Student: This site centers on a helical glutamate that meets every CDR loop of the starting nanobody. The target is an HTH merR-type domain-containing protein from a Lachnospiraceae bacterium.

The target sequence is MESEYVSIGELVRITNCRYSTLKYYTEEGLLDFEQEEENLTRRFPRERAVGQVNEIQKLKKEGHNIAEIKDILR

The nanobody starts as QVQLVESGGGLVQAGGSLTLSCVASGRTSDVKRMGWFRQAPGKEREFVAAILWFFGNTNYADSVKGRFTISRDDAKNTVYLQMNSLKPEETAVYYCAASRRLSRDLTPGSVDYWGQGTQVTVSS

Computed backbone of the complex, before any changes:
Amino acid sequence: MESEYVSIGELVRITNCRYSTLKYYTEEGLLDFEQEEENLTRRFPRERAVGQVNEIQKLKKEGHNIAEIKDILR
Amino acid sequence: QVQLVESGGGLVQAGGSLTLSCVASGRTSDVKRMGWFRQAPGKEREFVAAILWFFGNTNYADSVKGRFTISRDDAKNTVYLQMNSLKPEETAVYYCAASRRLSRDLTPGSVDYWGQGTQVTVSS
């Protein structure tokens, strides 16, 4: 039974995207997550986060940097 | 292979409110934007509001800003349009729309899937 939420490690496996890249997207506000306290593991809504990563990666392959991606998503 | 089903239309007095719903089913993983268009008798179908499915960013026609709110419920694959302070000229068939692209403008030509529409009638 698949979880509705995933950890960042699970997200790495699902998206085939490096941990450092996913962490960067999270810090830039491009990935949604839930975290009740600073020390708790971040939980990513599975379908939403996978969709967000896939769209960001597609735009990067089209030659856009993160600032431009944020503009497209505005 | 995406089906869109609207509901929530009906008759309302001017100044009143309605909430429209659109449930998406089928191969919904490809949908990037959802939104609403409307068509009054004898007029072209016009953009009302849109939302980026995964990112949540919203966009509105100038004529509805501040009165209409688009939102989504991921768990139900549903998009809502809350319409407040309705005017008689907003009488129209409202259509749910979905696109597989993140293009900035959701136009009738960029829509991949249409619902069948729900009638909204605003009486004076």
């Amino acid at each position: 039974m698949e979880s509705e939420y995933v950890s960042i490690g699970e997200l790495v496996r699902i998206t085939n995207c490096r941990y450092s890249t996913l962490k960067y997207y999270t810090e830039e506000g491009l990935l949604d997550f839930e975290q009740e306290e600073e020390n708790l593991t971040r939980r990513f809504p599975r379908e939403r986060a996978v969709g967000q990563v896939n769209e960001i990666q597609k735009l990067k392959k089209e030659g856009h940097n993160i600032a431009e991606i944020k503009d497209i998503l505005r | 292979q995406v089906q869109l089903v609207e509901s929530g239309g009906g008759l309302v007095q001017a100044g009143g409110s309605l909430t429209l719903s659109c449930v998406a089913s089928g191969r919904t993983s490809d949908v990037k934007r959802m939104g609403w268009f409307r068509q009054a008798p004898g007029k072209e179908r016009e953009f009302v509001a849109a939302i980026l499915w995964f990112f949540g960013n919203t966009n509105y026609a100038d004529s509805v800003k501040g009165r209409f709110t688009i939102s989504r419920d991921d768990a139900k694959n549903t998009v809502y349009l809350q319409m407040n302070s309705l005017k008689p000229e907003e009488t129209a068939v409202y259509y749910c729309a979905a696109s597989r692209r993140l293009s900035r403008d959701l136009t009738p030509g960029s829509v991949d899937y249409w619902g069948q529409g729900t009638q909204v009638t605003v009486s004076s």

Tutor: Numbering sequentially along each chain, that is the target's Glu55. It forms a salt bridge with binder Lys32, while binder Phe54 and Phe55 lie against the same helix. All structures and binding changes here are computed, not measured.

Student: With the start as the reference, what comes of swapping the binder's leucine 52 to isoleucine, phenylalanine 54 to alanine, phenylalanine 55 to proline and asparagine 57 to threonine?

Tutor: They are expected to hurt badly, leaving no reliable pose. The CDR2 rings covered target Arg48, Gly51, Ile56 and Leu73. Alanine and proline offer much less surface, though no swap is tested alone.

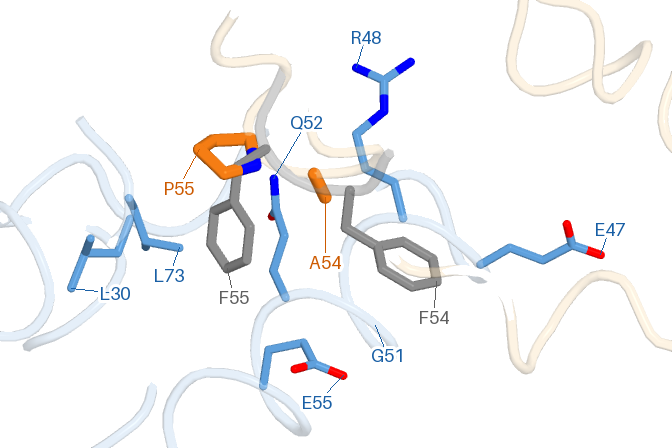
Phenylalanine 55 to proline and phenylalanine 54 to alanine, overlaid on the reference pose, with old side chains gray, new ones orange and target residues such as Gln52 and Leu73 blue. The close-ups each come from a single predicted structure, whose polar contacts are dashed; the text counts only contacts that most of the models share.

Student: How about phenylalanine 54 to methionine, phenylalanine 55 to tryptophan, asparagine 57 to serine and arginine 104 to histidine?

Tutor: This design greatly underperforms in silico and cannot be placed with confidence. Binder Asn57 had bonded to the backbone of target Leu73. Shortening it while reshaping both rings may spoil the CDR2 fit.

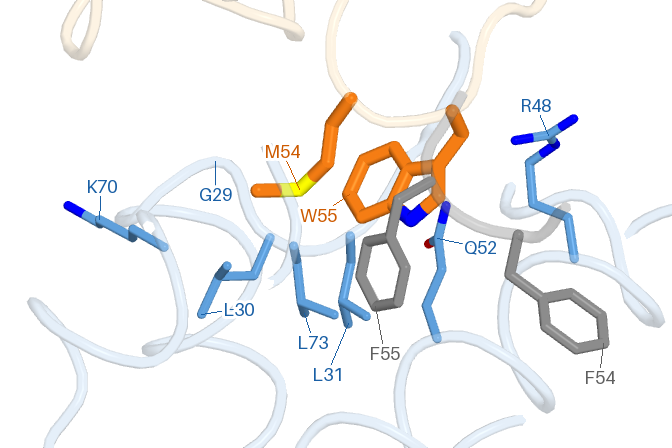
Phenylalanine 55 to tryptophan and phenylalanine 54 to methionine, near target Leu30, Arg48 and Leu73.

Student: And lysine 32 to tyrosine with arginine 104 to asparagine?

Tutor: The pair is predicted to boost binding and becomes the reference. In CDR1, Tyr32 gives up the salt bridge but lies against target Gly51, Asn54 and Glu55, hydrogen-bonding to Asn54. Binder Asn104 has no stable contact, where arginine had grazed target Arg74. The pose shifts, bringing binder Phe54 onto target Glu47 and binder Phe55 onto target Leu30 and Arg74. The credit belongs to the pair.

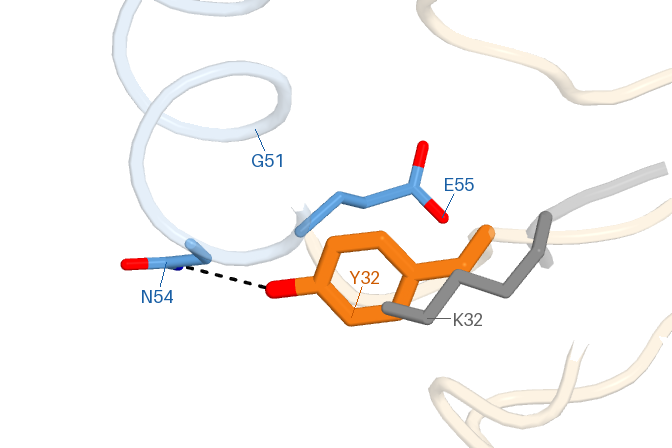
Lysine 32 to tyrosine, beside target Gly51, Asn54 and Glu55.

Student: What about threonine 28 to alanine, arginine 33 to lysine, phenylalanine 54 to leucine and serine 103 to isoleucine?

Tutor: Together they are predicted to be very damaging, with no trustworthy pose. In the reference, binder Arg33 pairs with target Glu55 and binder Phe54 covers target Glu47, Arg48 and Gly51. Disturbing either could matter, whereas the other two positions had little or no contact.

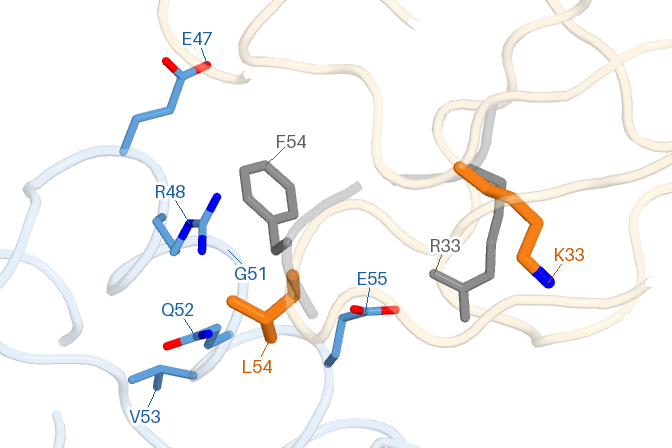
Phenylalanine 54 to leucine and arginine 33 to lysine, overlaid on the reference pose near target Arg48, Gly51 and Glu55.

Student: What follows from phenylalanine 54 to tyrosine, phenylalanine 55 to histidine, asparagine 57 to threonine and leucine 102 to valine?

Tutor: The set is expected to help, so it is the new reference. Tyr54 moves along the helix to target Gly51, Gln52 and Glu55, with backbone hydrogen bonds to the latter two. His55 still sits against target Ile56 and Leu73, but also bonds to Glu55 and the Leu30 backbone, as a small polar ring can. Thr57 bonds to the backbone of target Leu73 instead of Ile72.

In CDR3, Val102 touches target Glu55 and Leu59 as well as Lys58, and Asn104 reaches target Ile72. Binder Leu52 leaves target Leu73 for Glu55. These four swaps can only be credited together.

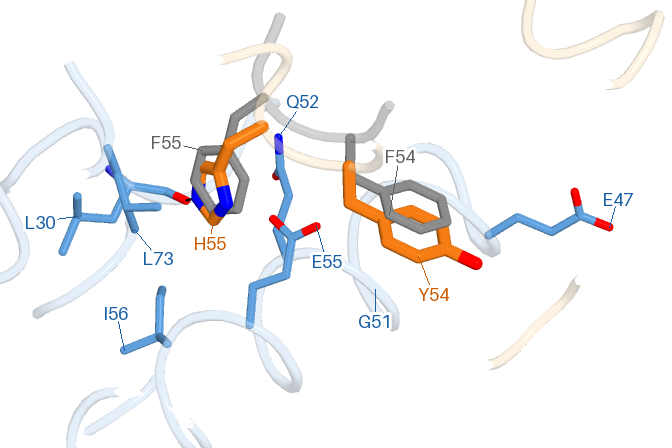
Phenylalanine 55 to histidine and phenylalanine 54 to tyrosine, among target Leu30, Gln52, Glu55 and Leu73.

Student: What does arginine 100 to leucine do?

Tutor: It is predicted to diminish binding sharply, and no convincing pose remains. Binder Arg100 only brushed target Lys58, so the contacts don't explain this.

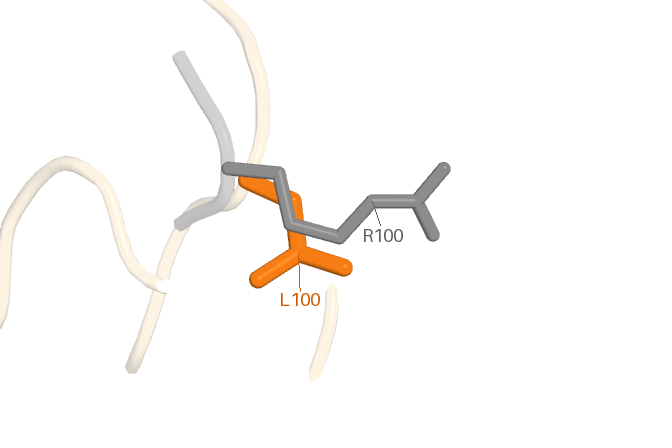
Arginine 100 to leucine, overlaid on the reference pose, with no target residue close enough to draw.

Student: And tyrosine 32 to asparagine?

Tutor: That is expected to hurt. Asn32 hydrogen-bonds to target Glu55 and Lys58, and CDR3 gains bonds to target Lys58 and Glu62. But the ring's contact with target Asn54 is gone, as is that of binder Asn104 with target Ile72. Extra hydrogen bonds apparently don't replace a broad ring against the helix.

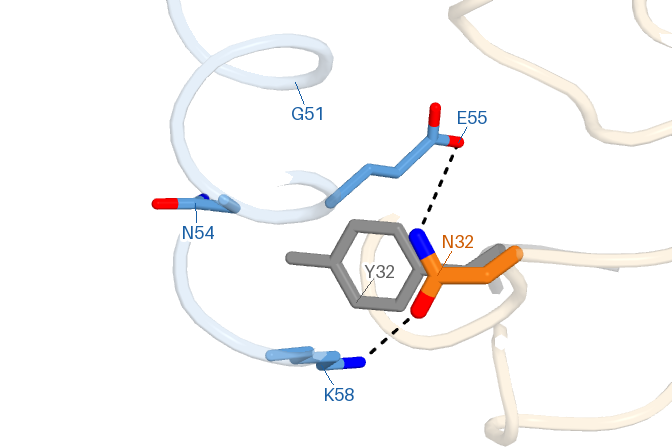
Tyrosine 32 to asparagine, beside target Asn54, Glu55 and Lys58.

Student: How does valine 102 to glutamine fare?

Tutor: It underperforms heavily in silico, without a dependable pose. Valine nestled against target Glu55, Lys58 and Leu59. A longer, polar side chain probably suits that leucine and the neighboring carbon chains poorly.

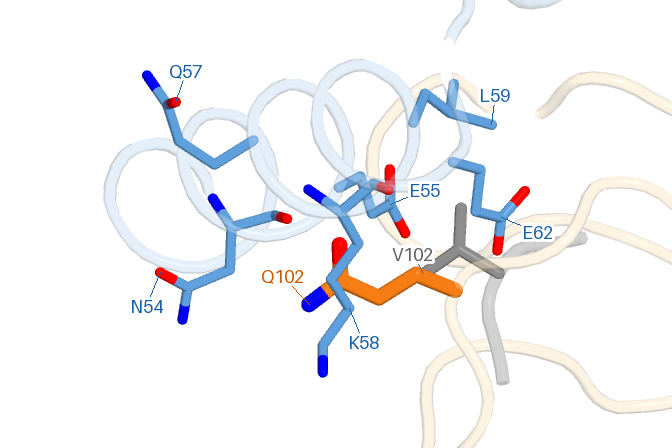
Valine 102 to glutamine, overlaid on the reference pose near target Glu55, Lys58 and Leu59.

Student: Suppose we combine tyrosine 32 to phenylalanine, tyrosine 54 to lysine, arginine 100 to lysine and asparagine 104 to glutamine?

Tutor: A large loss is predicted, and the binder finds no clear placement. Phe32 lacks the hydroxyl for bonding to target Asn54, and Lys54 puts a flexible charge where a ring covered target Gly51. Any of the four swaps could contribute.

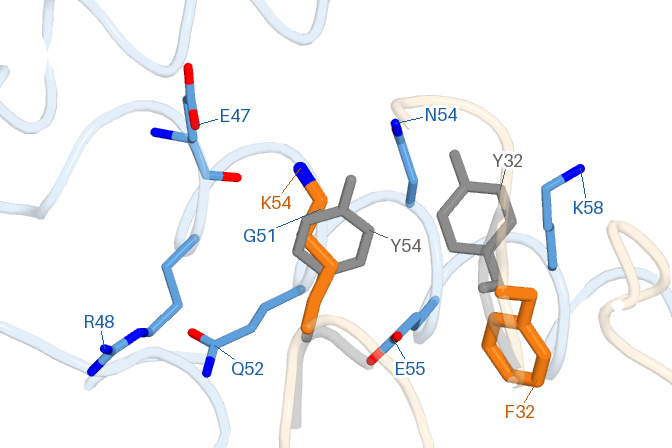
Tyrosine 54 to lysine and tyrosine 32 to phenylalanine, overlaid on the reference pose near target Gly51, Asn54 and Glu55.

Student: What about tyrosine 32 to phenylalanine with histidine 55 to lysine?

Tutor: The pair is predicted to be highly damaging. Phe32 keeps the packing but loses the bond to target Asn54. Lys55 reaches target Asp32 for a salt bridge and bonds to the Gly29 backbone, but abandons Gln52, Ile56 and histidine's side-chain bond to Glu55. The new charge pair seems not to repay the combined losses.

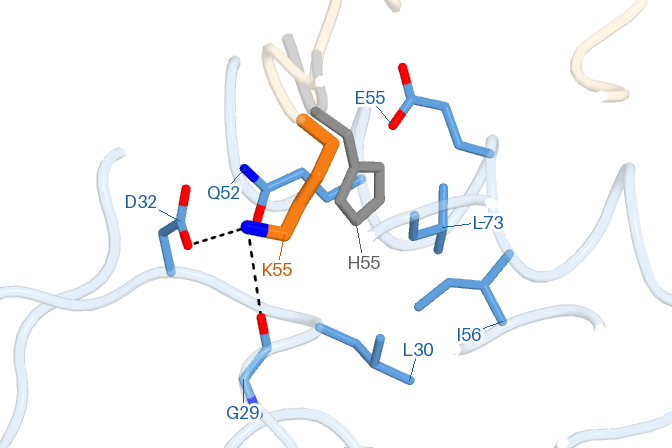
Histidine 55 to lysine, among target Gly29, Asp32, Glu55 and Leu73.

Student: And arginine 100 to tyrosine?

Tutor: It is expected to hurt severely, with no credible pose. As with leucine, losing a glancing contact with target Lys58 hardly accounts for it.

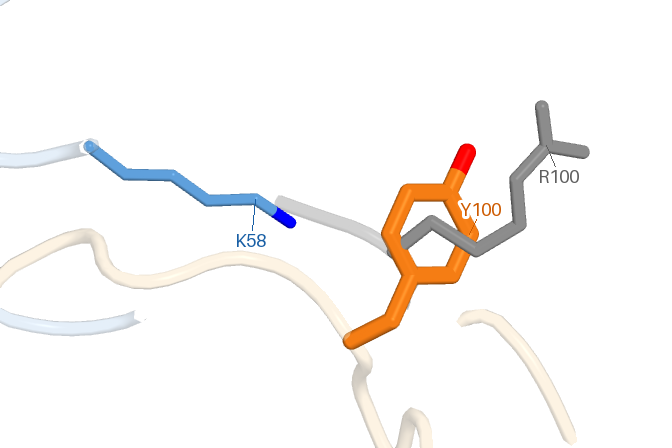
Arginine 100 to tyrosine, near target Lys58.

Student: What happens with leucine 52 to tyrosine, histidine 55 to tyrosine, arginine 100 to tyrosine and serine 103 to tyrosine?

Tutor: Predicted binding falls steeply, and the pose is unresolved. Binder Tyr100 did that alone, so we learn little about the others, although Tyr55 might crowd histidine's place by target Ile56 and Leu73.

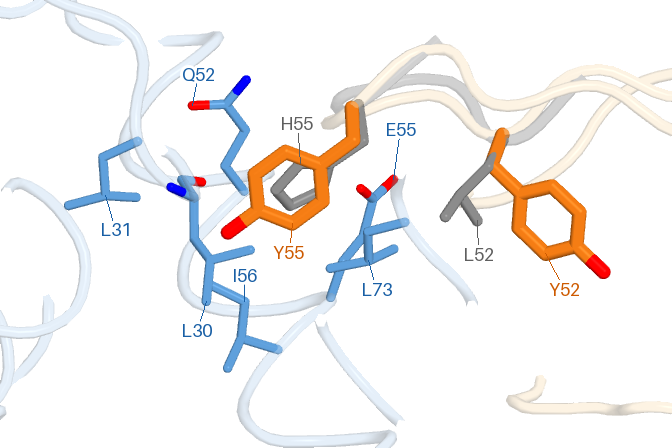
Histidine 55 to tyrosine and leucine 52 to tyrosine, overlaid on the reference pose near target Glu55, Ile56 and Leu73.

Student: How about arginine 100 to valine?

Tutor: This swap is predicted to diminish binding greatly, again without a reliable pose. With so little target contact here, the cause may lie in the shape of the CDR3 loop itself.

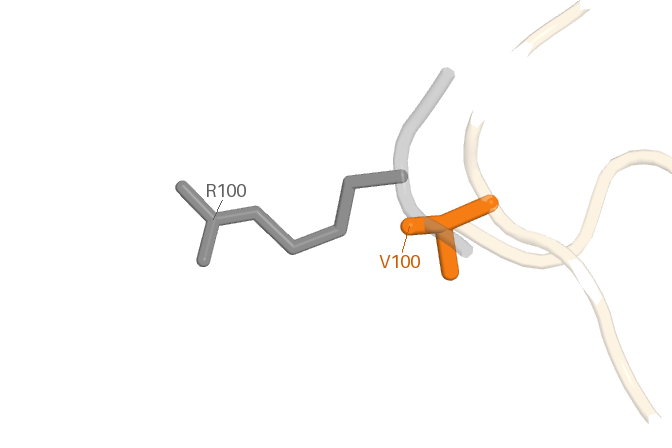
Arginine 100 to valine, with no target residue close enough to draw.

Student: And valine 102 to glutamine with asparagine 104 to isoleucine?

Tutor: The design falls far below the reference in silico and has no settled pose. Isoleucine might seem a natural partner for target Ile72, but it doesn't rescue binder Gln102, and its own effect is unknown.

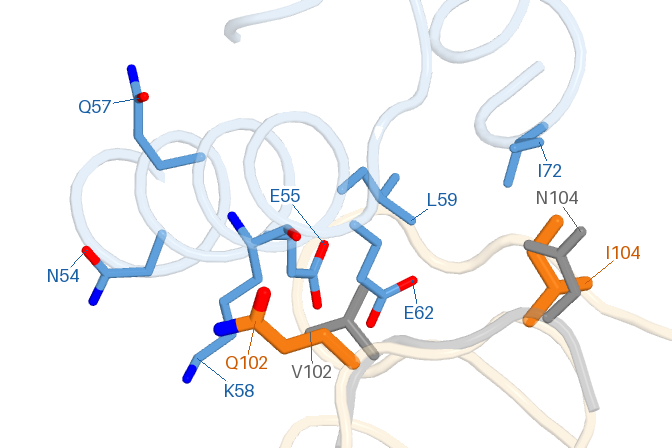
Valine 102 to glutamine and asparagine 104 to isoleucine, overlaid on the reference pose near target Lys58, Leu59 and Ile72.

Student: What does leucine 52 to asparagine do?

Tutor: It is predicted to be strongly damaging. Asn52 hydrogen-bonds to target Glu55, which leucine merely rested against. However, binder Tyr54 and His55 lose their backbone bonds to that glutamate, and binder Tyr32 loses its bond to target Asn54. The new amide appears to disrupt a better network.

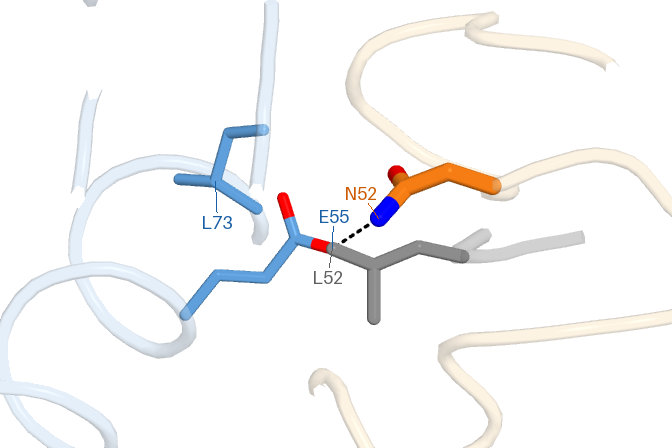
Leucine 52 to asparagine, beside target Glu55 and Leu73.

Student: What about leucine 52 to arginine, tyrosine 54 to asparagine, histidine 55 to leucine and asparagine 104 to glutamate?

Tutor: They are expected to hurt a great deal, and no firm pose emerges. The design removes the ring over target Gly51 and histidine's hydrogen-bonding side chain, while placing charges near target Leu73 and Ile72. These effects can't be separated.

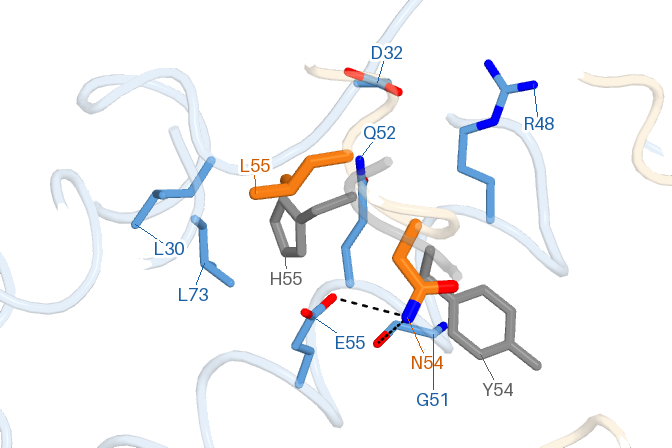
Histidine 55 to leucine and tyrosine 54 to asparagine, near target Gly51, Gln52, Glu55 and Leu73.

Student: And arginine 100 to histidine?

Tutor: It is predicted to be tolerated, about level with the reference, which stays. His100 still skims target Lys58, though binder Asn104 slips off target Ile72. Perhaps the loop prefers a polar, nitrogen-bearing side chain here. Lysine appeared only among other swaps, so it doesn't test that idea.

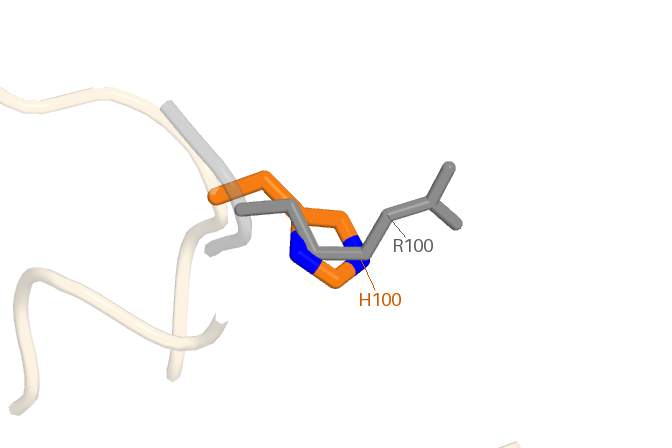
Arginine 100 to histidine, with no target residue close enough to draw.

Student: How does serine 103 to threonine fare?

Tutor: It is essentially neutral in silico, so we keep serine. Both small hydroxyl side chains just graze target Glu62, and the extra methyl finds no new partner.

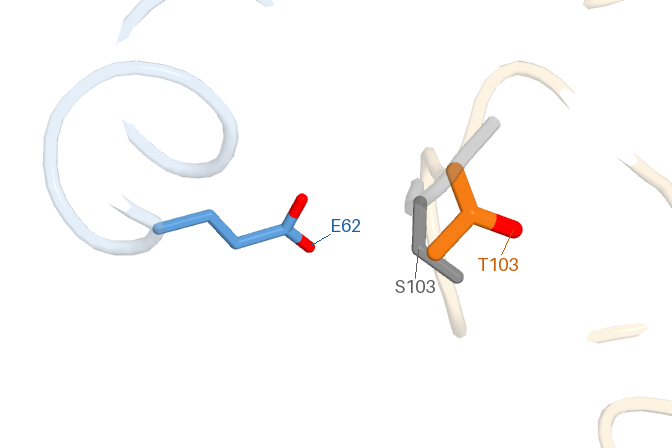
Serine 103 to threonine, near target Glu62.

Student: And leucine 52 to phenylalanine?

Tutor: This swap is predicted to be advantageous, and it carries forward. Where leucine rested on target Glu55, Phe52 reaches the hydrophobic Ile72 and Leu73. Binder Trp53 also gains a backbone hydrogen bond to target Glu55. The ring probably covers that nonpolar patch while leaving the glutamate to the loop's backbone.

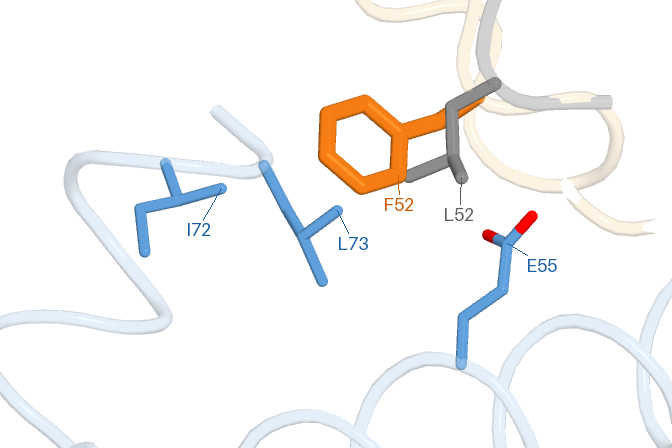
Leucine 52 to phenylalanine, beside target Glu55, Ile72 and Leu73.

Student: Which design is best overall?

Tutor: That last one, which far outperforms the start in silico and has a confidently predicted interface. It carries Tyr32, Phe52, Tyr54, His55, Thr57, Val102 and Asn104.

Its sequence is QVQLVESGGGLVQAGGSLTLSCVASGRTSDVYRMGWFRQAPGKEREFVAAIFWYHGTTNYADSVKGRFTISRDDAKNTVYLQMNSLKPEETAVYYCAASRRVSNDLTPGSVDYWGQGTQVTVSS

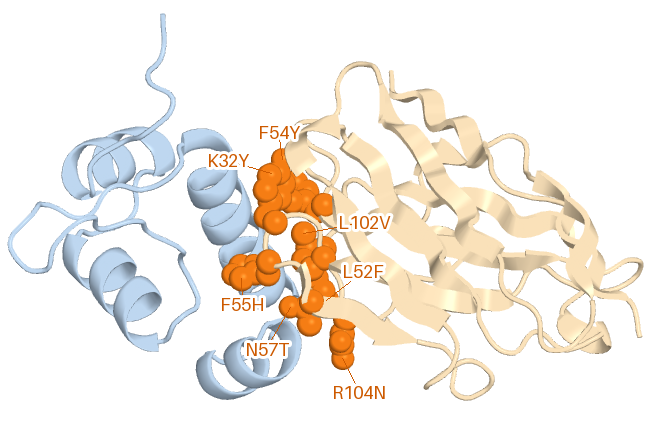
The final complex, with the target pale blue, the binder pale orange and side chains that differ from the start as orange spheres.

Student: So what does this target want from a binder?

Tutor: The predictions favor surrounding target Glu55 with hydrogen bonds, from the backbone of binder residues 53 to 55 and from His55, whose compact ring also meets target Leu30, Ile56 and Leu73. They favor tyrosines at binder positions 32 and 54, against target Asn54 and Gly51 respectively, a hydrophobic ring at 52 for target Ile72 and Leu73, and a small nonpolar residue at 102 by target Leu59. At the edges, binder Thr57 bonds to the backbone of target Leu73, and framework Asp74 pairs with target Arg48. The support for Tyr54, His55 and Thr57 comes only from combined swaps.

The predictions argue against asparagine at binder positions 32 and 52, glutamine at 102, and leucine, valine or tyrosine at 100, where arginine or histidine serves. They also disfavor giving up close packing for an isolated hydrogen bond or salt bridge.